# Antibody substitutions against a bacterial DUF1257 protein

A tyrosine on a β-strand lay at the centre of the site studied here, between a helix and a pair of positively charged loop residues. The target was a bacterial DUF1257 domain-containing protein, and the binder was an antibody Fv. All structures and outcomes below were predicted by computation, and none was measured.

Target sequence: MSHIVRARVAVAYTDLELLKQALSGLGNVYQNEKLYRIGFGLTSERYELVLIDARNTENRLGFNLENGVYNMFVEDYGSSGVWTRDVSGKIADRYLAHHYAKQLKAENYNVSIVSQGDGTLEVIAEEVVW

Starting antibody: VH: QVQLQESGPGLVKPSETLSLTCTVSGFSVTDYDLHWVRQAPGKGLEWLGVIDSDGDTTYNTPFTSRLTISVDTSKNQFSLKLSSVTAADTAVYYCARADGRLIEHWGQGTLVTVSS VL: EIVLTQSPDFQSVTPKEKVTITCRASQSVDENLHWYQQKPDQSPKLLIKHASELESGIPSRFSGSGSGTDFTLTINSLEAEDAATYYCQQDYDTPVTFGQGTKLEIK

Predicted structure:
Amino acid sequence: MSHIVRARVAVAYTDLELLKQALSGLGNVYQNEKLYRIGFGLTSERYELVLIDARNTENRLGFNLENGVYNMFVEDYGSSGVWTRDVSGKIADRYLAHHYAKQLKAENYNVSIVSQGDGTLEVIAEEVVW
Amino acid sequence: QVQLQESGPGLVKPSETLSLTCTVSGFSVTDYDLHWVRQAPGKGLEWLGVIDSDGDTTYNTPFTSRLTISVDTSKNQFSLKLSSVTAADTAVYYCARADGRLIEHWGQGTLVTVSS
Amino acid sequence: EIVLTQSPDFQSVTPKEKVTITCRASQSVDENLHWYQQKPDQSPKLLIKHASELESGIPSRFSGSGSGTDFTLTINSLEAEDAATYYCQQDYDTPVTFGQGTKLEIK
């Protein structure tokens, strides 16, 4: 029986704007949206931030703020589970890339973030010489 | 072919309830998010609310106390009721269907005039 | 509520010229920004979805760009039939909101 579960994640998602940046490009991002349970349809619950796979709208994952951290909620069955594991890793890496880029900009570097086309990012930084 | 058509009285007296029906074809009202949007003469588009495929409604803030959106699955229709109308509610009313959140199919619109 | 501000409110343009219409969101809407065309006495018609995806059946002279807060609709060789009012719309969050509209006339 499929249901929505709280996922274990390697990164504490504390910055909403960095989280939104990490999600952008991995699918369609919405606020106050429902998740999907395979075999049952849309959830009655809404989540503060939801990523929906552009190729299959049944593949969704959501985030709610609890005690300063955005916790991730996912479908735990079937092909949605496979997509979820793949995407969760990319979200973590992209969040850290944006976090790192933000820190480098604050340290006076010229920073660009280059999409690799597969959901991964490359951070390119060049020190600003006075 | 996806079609939506608004119907209802074109003239409503102030303080009464505006009631409109959207008759649809080419899809089931239970399978899509269904919206109402209005446009006052010479003005822009104003979103009123949505009913989702599970029957859950969300209304734009100014209308939360006056607006009801509902579905009649047996007739494949959805409807709008706006209570306590004033001249400010004079507008062309559109029903619309969304694919996911994306509003893609619109009815032709119907003008409702609120006047004594 | 996310406010969408279009520029300009009105533009009179010579046929075959390039037209640019902008939409600025009061906060990021990611790519969940759509463009509609509305001719007099007609319902809105979807042109561009998700900032840059051309809707089926829309001429290729229309294009959209942008992400986050700044979006642009471009008409690359204006035709007489393009005289209309253009609206941007976001569905990133509720309530759904529209820009105030840009009326485009042919000179």
């Amino acid at each position: 029986m499929s249901h929505i579960v709280r996922a274990r994640v390697a990164v504490a998602y504390t910055d909403l704007e960095l989280l939104k940046q990490a999600l952008s490009g991995l699918g369609n991002v919405y606020q106050n949206e429902k998740l999907y349970r395979i075999g049952f349809g849309l959830t009655s619950e809404r989540y503060e931030l939801v990523l929906i796979d552009a190729r299959n709208t049944e593949n969704r994952l959501g985030f709610n703020l609890e005690n300063g951290v955005y916790n991730m909620f996912v479908e735990d069955y079937g092909s949605s589970g496979v997509w979820t594991r793949d995407v969760s890793g990319k979200i973590a890496d992209r969040y850290l890339a944006h976090h790192y880029a933000k820190q480098l900009k604050a340290e006076n570097y010229n920073v660009s973030i280059v999409s690799q086309g597969d959901g991964t990012l490359e951070v390119i930084a060049e020190e600003v010489v006075w | 072919q996806v079609q939506l058509q608004e119907s209802g009285p074109g003239l409503v007296k102030p303080s009464e309830t505006l009631s409109l029906t959207c008759t649809v074809s080419g899809f089931s009202v239970t399978d899509y998010d269904l919206h109402w949007v209005r446009q006052a003469p010479g003005k822009g588009l104003e979103w009123l609310g949505v009913i989702d495929s599970d029957g859950d409604t969300t209304y734009n803030t100014p209308f939360t106390s006056r607006l009801t959106i509902s579905v009649d699955t047996s007739k494949n229709q959805f409807s709008l009721k706006l209570s306590s109308v004033t001249a400010a509610d004079t507008a062309v009313y559109y029903c619309a269907r969304a694919d996911g959140r994306l509003i893609e199919h619109w009815g032709q619109g119907t003008l409702v005039t609120v006047s004594s | 509520e996310i406010v969408l501000t279009q520029s300009p409110d009105f533009q009179s343009v010579t046929p075959k010229e390039k037209v640019t219409i902008t939409c600025r969101a009061s906060q990021s809407v990611d790519e969940n920004l759509h463009w509609y065309q509305q001719k007099p006495d007609q319902s809105p018609k979807l042109l561009i979805k998700h900032a840059s995806e051309l809707e089926s059946g829309i001429p290729s002279r229309f294009s959209g760009s942008g992400s986050g807060t700044d979006f642009t609709l471009t008409i690359n060789s204006l035709e007489a039939e393009d005289a209309a009012t253009y609206y941007c719309q976001q569905d990133y969050d509720t309530p759904v909101t529209f820009g105030q509209g840009t009326k485009l006339e042919i000179k």

Residues are numbered sequentially along each chain, without an antibody numbering scheme. The central tyrosine, target Tyr30, touched both the heavy and light chains, while heavy Asp52, Asp54 and Asp56 faced the basic patch of target Lys34 and Arg46. Each trial was compared with the parent sequence, meaning the best design so far.

## Trial 1: light p.Asp93Thr

Threonine replaced light Asp93 in CDR-L3, which had rested against target Gln31 and hydrogen-bonded to target Asn32. The result was a large predicted loss. The antibody could not be placed reliably on the target, so the cause remained uncertain, and aspartate was kept.

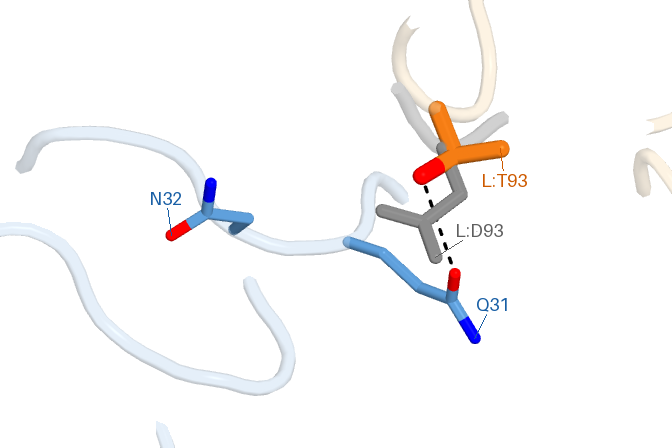
Light p.Asp93Thr beside target Gln31 and Asn32, with the old side chain gray, the new one orange and target residues blue. Dashes in these pictures mark polar contacts in a single prediction; the discussion ignores those that don't recur across predictions.

## Trial 2: heavy p.Arg101Trp

Tryptophan replaced heavy Arg101 in CDR-H3. On the target, the arginine had touched Tyr30, formed a salt bridge with Glu33 and hydrogen-bonded to the backbone of Gln31 and Asn32, despite the like charge of Arg46 nearby. The variant scored far below the parent sequence. No dependable complex emerged, but a neutral ring probably could not reproduce those polar interactions.

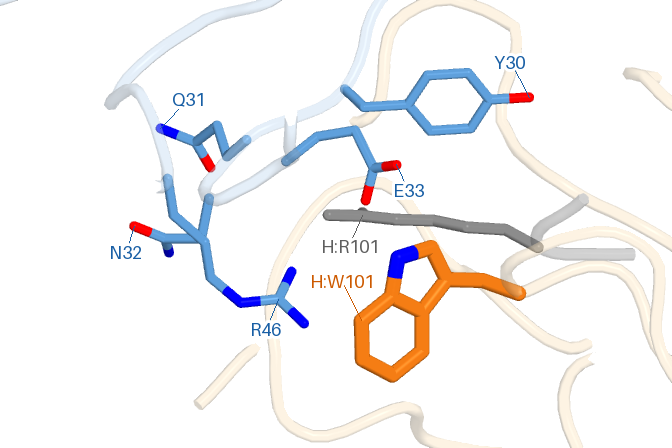
Heavy p.Arg101Trp, overlaid on the parent's pose, with target Tyr30 to Glu33 and Arg46.

## Trial 3: heavy p.Asp52Glu

Heavy Asp52 in CDR-H2, which had formed salt bridges with target Lys34 and Arg46, became glutamate. This substitution was predicted to boost binding greatly and was carried forward. The partners stayed the same, so the extra methylene may have let the carboxylate meet them at a better distance or angle.

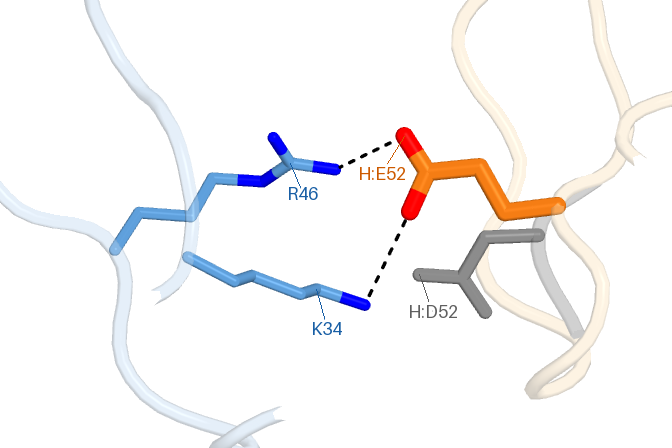
Heavy p.Asp52Glu with target Lys34 and Arg46.

## Trial 4: heavy p.Glu52Arg / light p.Asn32Asp / light p.Tyr92Asn

Arginine replaced heavy Glu52 opposite the basic patch. Aspartate replaced light Asn32 in CDR-L1, which had hydrogen-bonded to the backbone of target Val29 and touched target Tyr30. Asparagine replaced light Tyr92 in CDR-L3, which had lain along target Val29 to Gln31, pairing backbones with the latter.

Together they were predicted to diminish binding severely and were discarded. No reliable structure was obtained. Charge repulsion, a missing hydrogen-bond donor and reduced aromatic packing were all plausible causes, but they could not be separated.

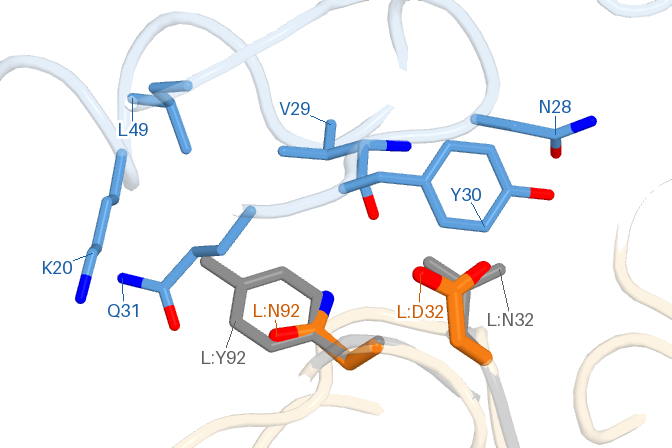
Light p.Tyr92Asn and p.Asn32Asp, overlaid on the parent's pose, near target Val29, Tyr30 and Gln31.

## Trial 5: heavy p.Ile103Leu / light p.Asp30Tyr / light p.Asp93Thr

Heavy Ile103 in CDR-H3, which had no lasting target contact, became leucine. Light Asp30 in CDR-L1, hydrogen-bonded to target Ser24 and touching target Val29, became tyrosine. Light Asp93, beside target Gln31 and Asn32, became threonine.

The combination scored below the parent sequence, which was retained. Leucine made no steady contact, tyrosine lay against target Lys20, Ser24 and Val29, and threonine hydrogen-bonded to target Gln31. Heavy Arg101 lost its bond to the backbone of target Asn32, which may have contributed.

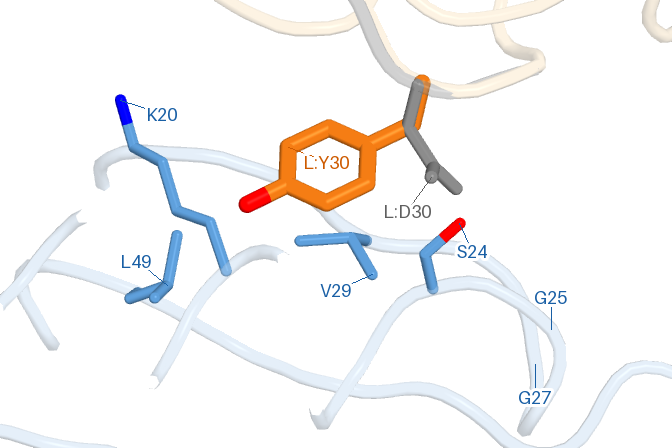
Light p.Asp30Tyr near target Lys20, Ser24 and Val29.

## Trial 6: light p.Asp93Gln

The longer, neutral glutamine replaced light Asp93, the hydrogen-bond partner of target Asn32. It was predicted to be very harmful and was not kept. Glutamine touched and hydrogen-bonded to target Gln31, leaving target Asn32 behind. Its length and flexibility may have suited this position poorly.

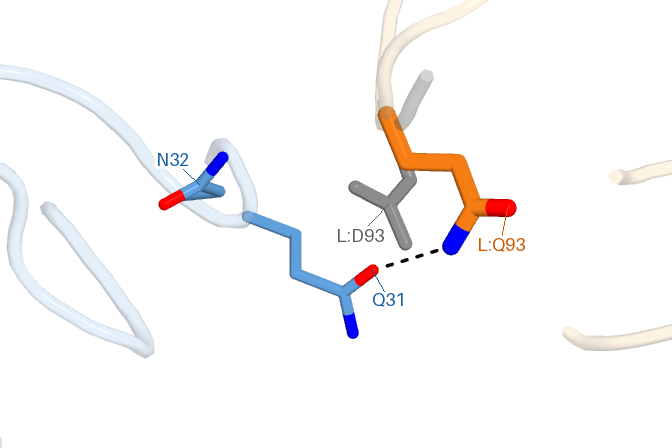
Light p.Asp93Gln with target Gln31 and Asn32.

## Trial 7: heavy p.Val29Leu / light p.Asp30Phe / light p.Asp93Ser

Leucine replaced heavy Val29 in CDR-H1, which had no steady target contact. Phenylalanine and serine replaced light Asp30 and Asp93, which had hydrogen-bonded to target Ser24 and Asn32, respectively. The set gave a predicted gain, and all three substitutions entered the parent sequence.

Leucine stayed out of steady contact, phenylalanine covered target Lys20, Ser24 and Val29, and light Tyr92 now reached target Leu49. Broader nonpolar packing may have helped, although no substitution was tested alone. Serine touched and hydrogen-bonded to target Gln31 just as threonine and glutamine had, so those contacts did not explain the differing outcomes.

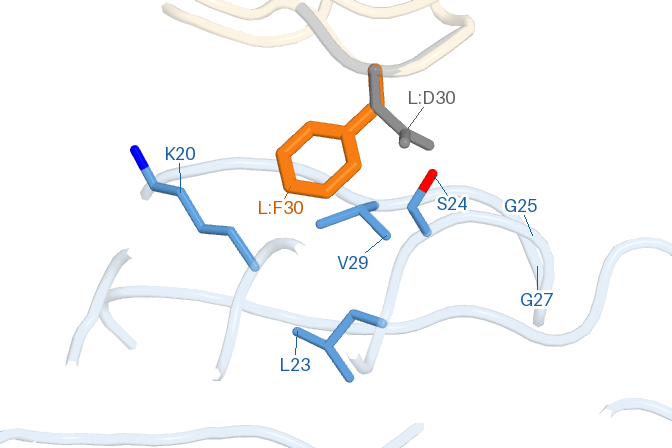
Light p.Asp30Phe near target Lys20, Ser24 and Val29.

## Trial 8: heavy p.Arg101Tyr / light p.Phe30Tyr / light p.Tyr92Asn

Tyrosines replaced heavy Arg101, the partner of target Glu33, and light Phe30, which had covered target Lys20, Ser24 and Val29. Light Tyr92, lying against the target strand and Leu49, became asparagine. A large predicted loss left the parent sequence in place. The binding geometry was unresolved, though removing both a salt bridge and a broad aromatic contact seemed a likely cause.

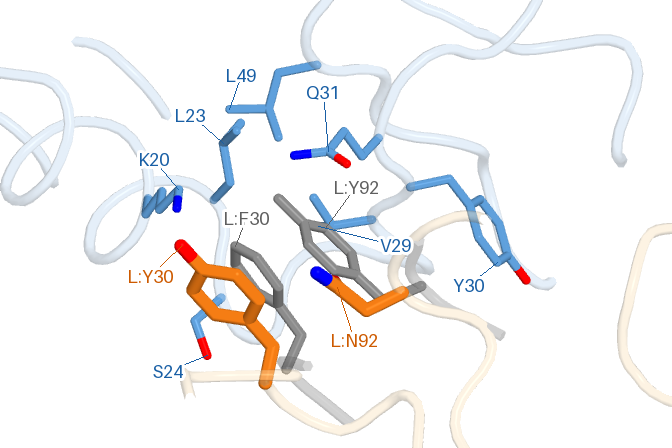
Light p.Tyr92Asn and p.Phe30Tyr, overlaid on the parent's pose, near target Lys20, Ser24 and Val29 to Gln31.

## Trial 9: heavy p.Arg101Leu / light p.Asp91Ala / light p.Tyr92Thr

Leucine and threonine replaced heavy Arg101 and light Tyr92, both of which had gripped the strand around target Tyr30. Alanine replaced light Asp91 in CDR-L3, which had only grazed that tyrosine. The variant scored far below the parent sequence and was dropped. It had no trustworthy placement, and the smaller side chains may have left the strand poorly held.

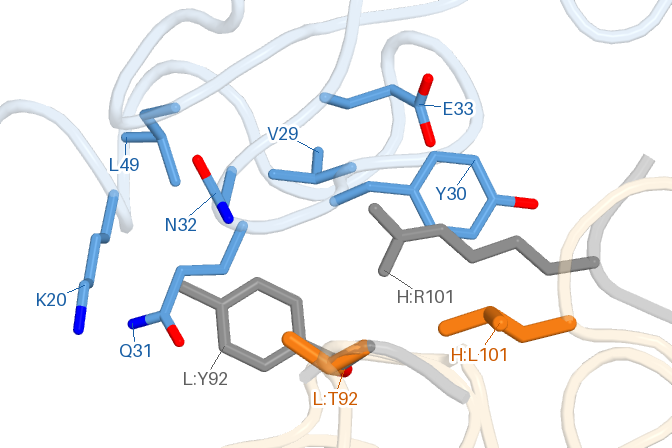
Light p.Tyr92Thr and heavy p.Arg101Leu, overlaid on the parent's pose, near target Val29 to Glu33.

## Trial 10: light p.Asn32Leu

Light Asn32, which had bonded to the backbone of target Val29 and touched target Tyr30, became the similarly sized leucine. This was predicted to diminish binding sharply, so asparagine stayed. Leucine still touched the tyrosine but could not form the hydrogen bond, and heavy Arg101 lost its bond to the backbone of target Asn32. The amide probably helped align the strand against both chains.

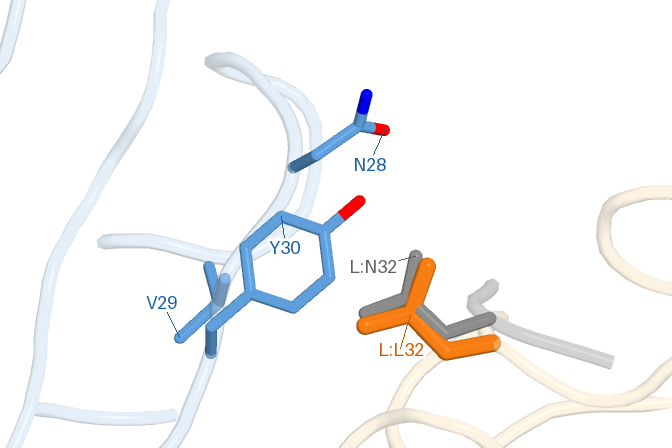
Light p.Asn32Leu with target Asn28, Val29 and Tyr30.

## Trial 11: heavy p.Arg101Tyr

Heavy Arg101, bonded to target Glu33 and the adjacent backbone, became tyrosine with no accompanying substitution. The predicted loss was large, and arginine was retained. Tyrosine merely brushed target Arg46, suggesting that a ring and hydroxyl could not stand in for a charged guanidinium group.

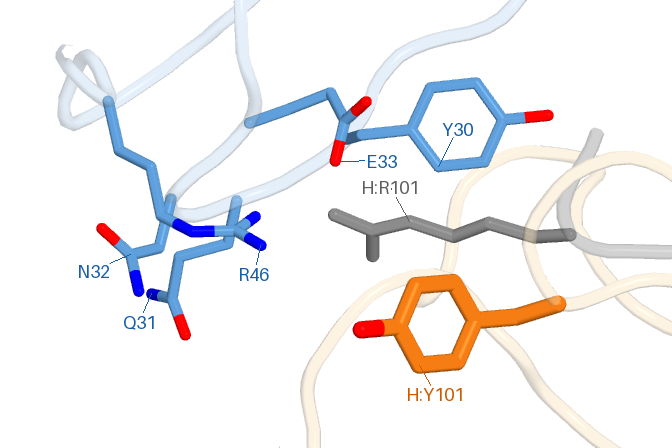
Heavy p.Arg101Tyr with target Tyr30 to Glu33 and Arg46.

## Trial 12: light p.Ser93Trp

Tryptophan replaced light Ser93, which had touched and hydrogen-bonded to target Gln31. It was predicted to be harmful and was set aside. The ring kept the contact but lost the bond, and its bulk apparently did not compensate.

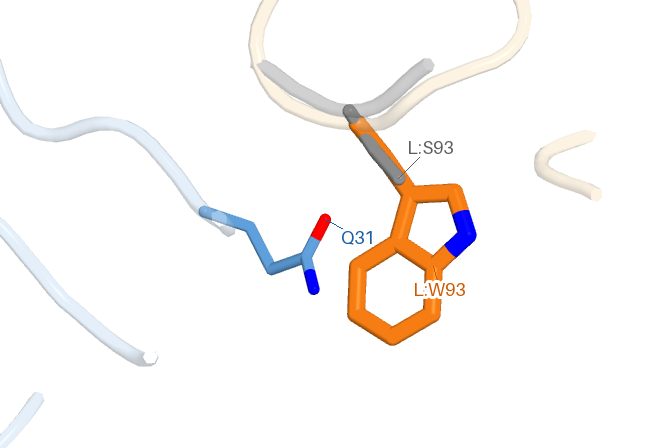
Light p.Ser93Trp beside target Gln31.

## Trial 13: heavy p.Arg101Phe

Phenylalanine replaced heavy Arg101, which had engaged target Tyr30 through Glu33. The variant scored below the parent sequence and was not adopted. The ring made no lasting target contact, again suggesting a need for arginine's polar bonds. The contacts did not explain why the loss was milder than with tyrosine.

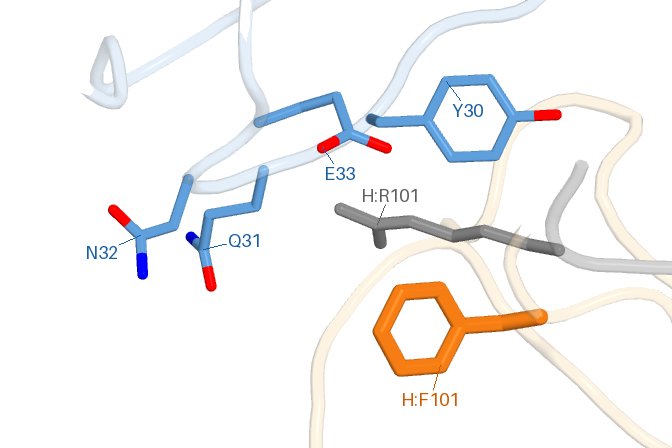
Heavy p.Arg101Phe with target Tyr30 to Glu33.

## Trial 14: light p.Phe30Val

Valine replaced light Phe30, which had rested on target Lys20, Ser24 and Val29. The substitution was predicted to boost binding and was kept. Valine held the same partners, while target Lys20 gained a hydrogen bond from the backbone of light Ser28 and a contact with light Tyr92. The smaller side chain may have let these neighbours settle around the lysine.

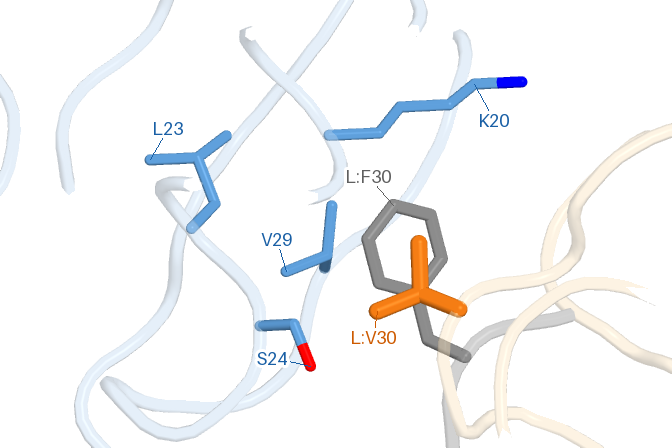
Light p.Phe30Val near target Lys20, Leu23, Ser24 and Val29.

## Heavy p.Val29Leu / heavy p.Asp52Glu / light p.Asp30Val / light p.Asp93Ser

The best design overall carried these four substitutions and scored far above the starting antibody. Its interface was modelled with confidence, and light Glu31 now supplied a hydrogen bond to target Ser24.

Final antibody: VH: QVQLQESGPGLVKPSETLSLTCTVSGFSLTDYDLHWVRQAPGKGLEWLGVIESDGDTTYNTPFTSRLTISVDTSKNQFSLKLSSVTAADTAVYYCARADGRLIEHWGQGTLVTVSS VL: EIVLTQSPDFQSVTPKEKVTITCRASQSVVENLHWYQQKPDQSPKLLIKHASELESGIPSRFSGSGSGTDFTLTINSLEAEDAATYYCQQDYSTPVTFGQGTKLEIK

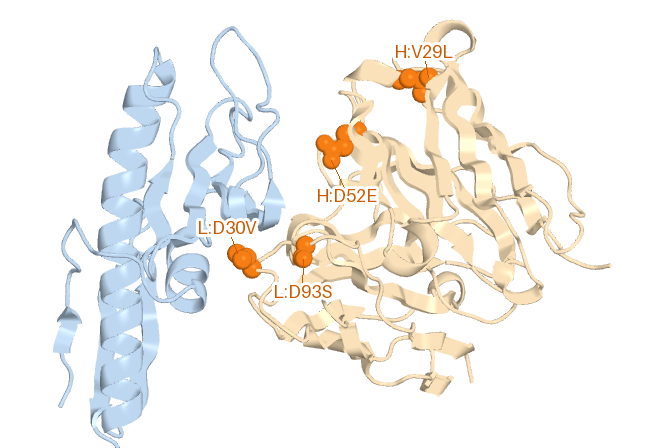
The final complex, with the target pale blue, the antibody pale orange and side chains that differ from the start as orange spheres.

## What the predictions favored

Along the target strand, the predictions favored side chains that could bond to its backbone: arginine at heavy 101, which also paired with target Glu33, and asparagine at light 32. Tyrosine at light 92 provided broad packing, although it was only replaced alongside other substitutions.

Opposite target Lys34 and Arg46, the favored design carried acids at heavy 52, 54 and 56, with glutamate preferred at 52 and the other two untested. A compact nonpolar side chain suited light 30, and the small, polar serine was accommodated at light 93 as part of a combination.

The predictions argued against aromatic rings at heavy 101, leucine at light 32, and threonine, glutamine or tryptophan at light 93. Less directly, they also discouraged a positive charge at heavy 52 or a small side chain at light 92.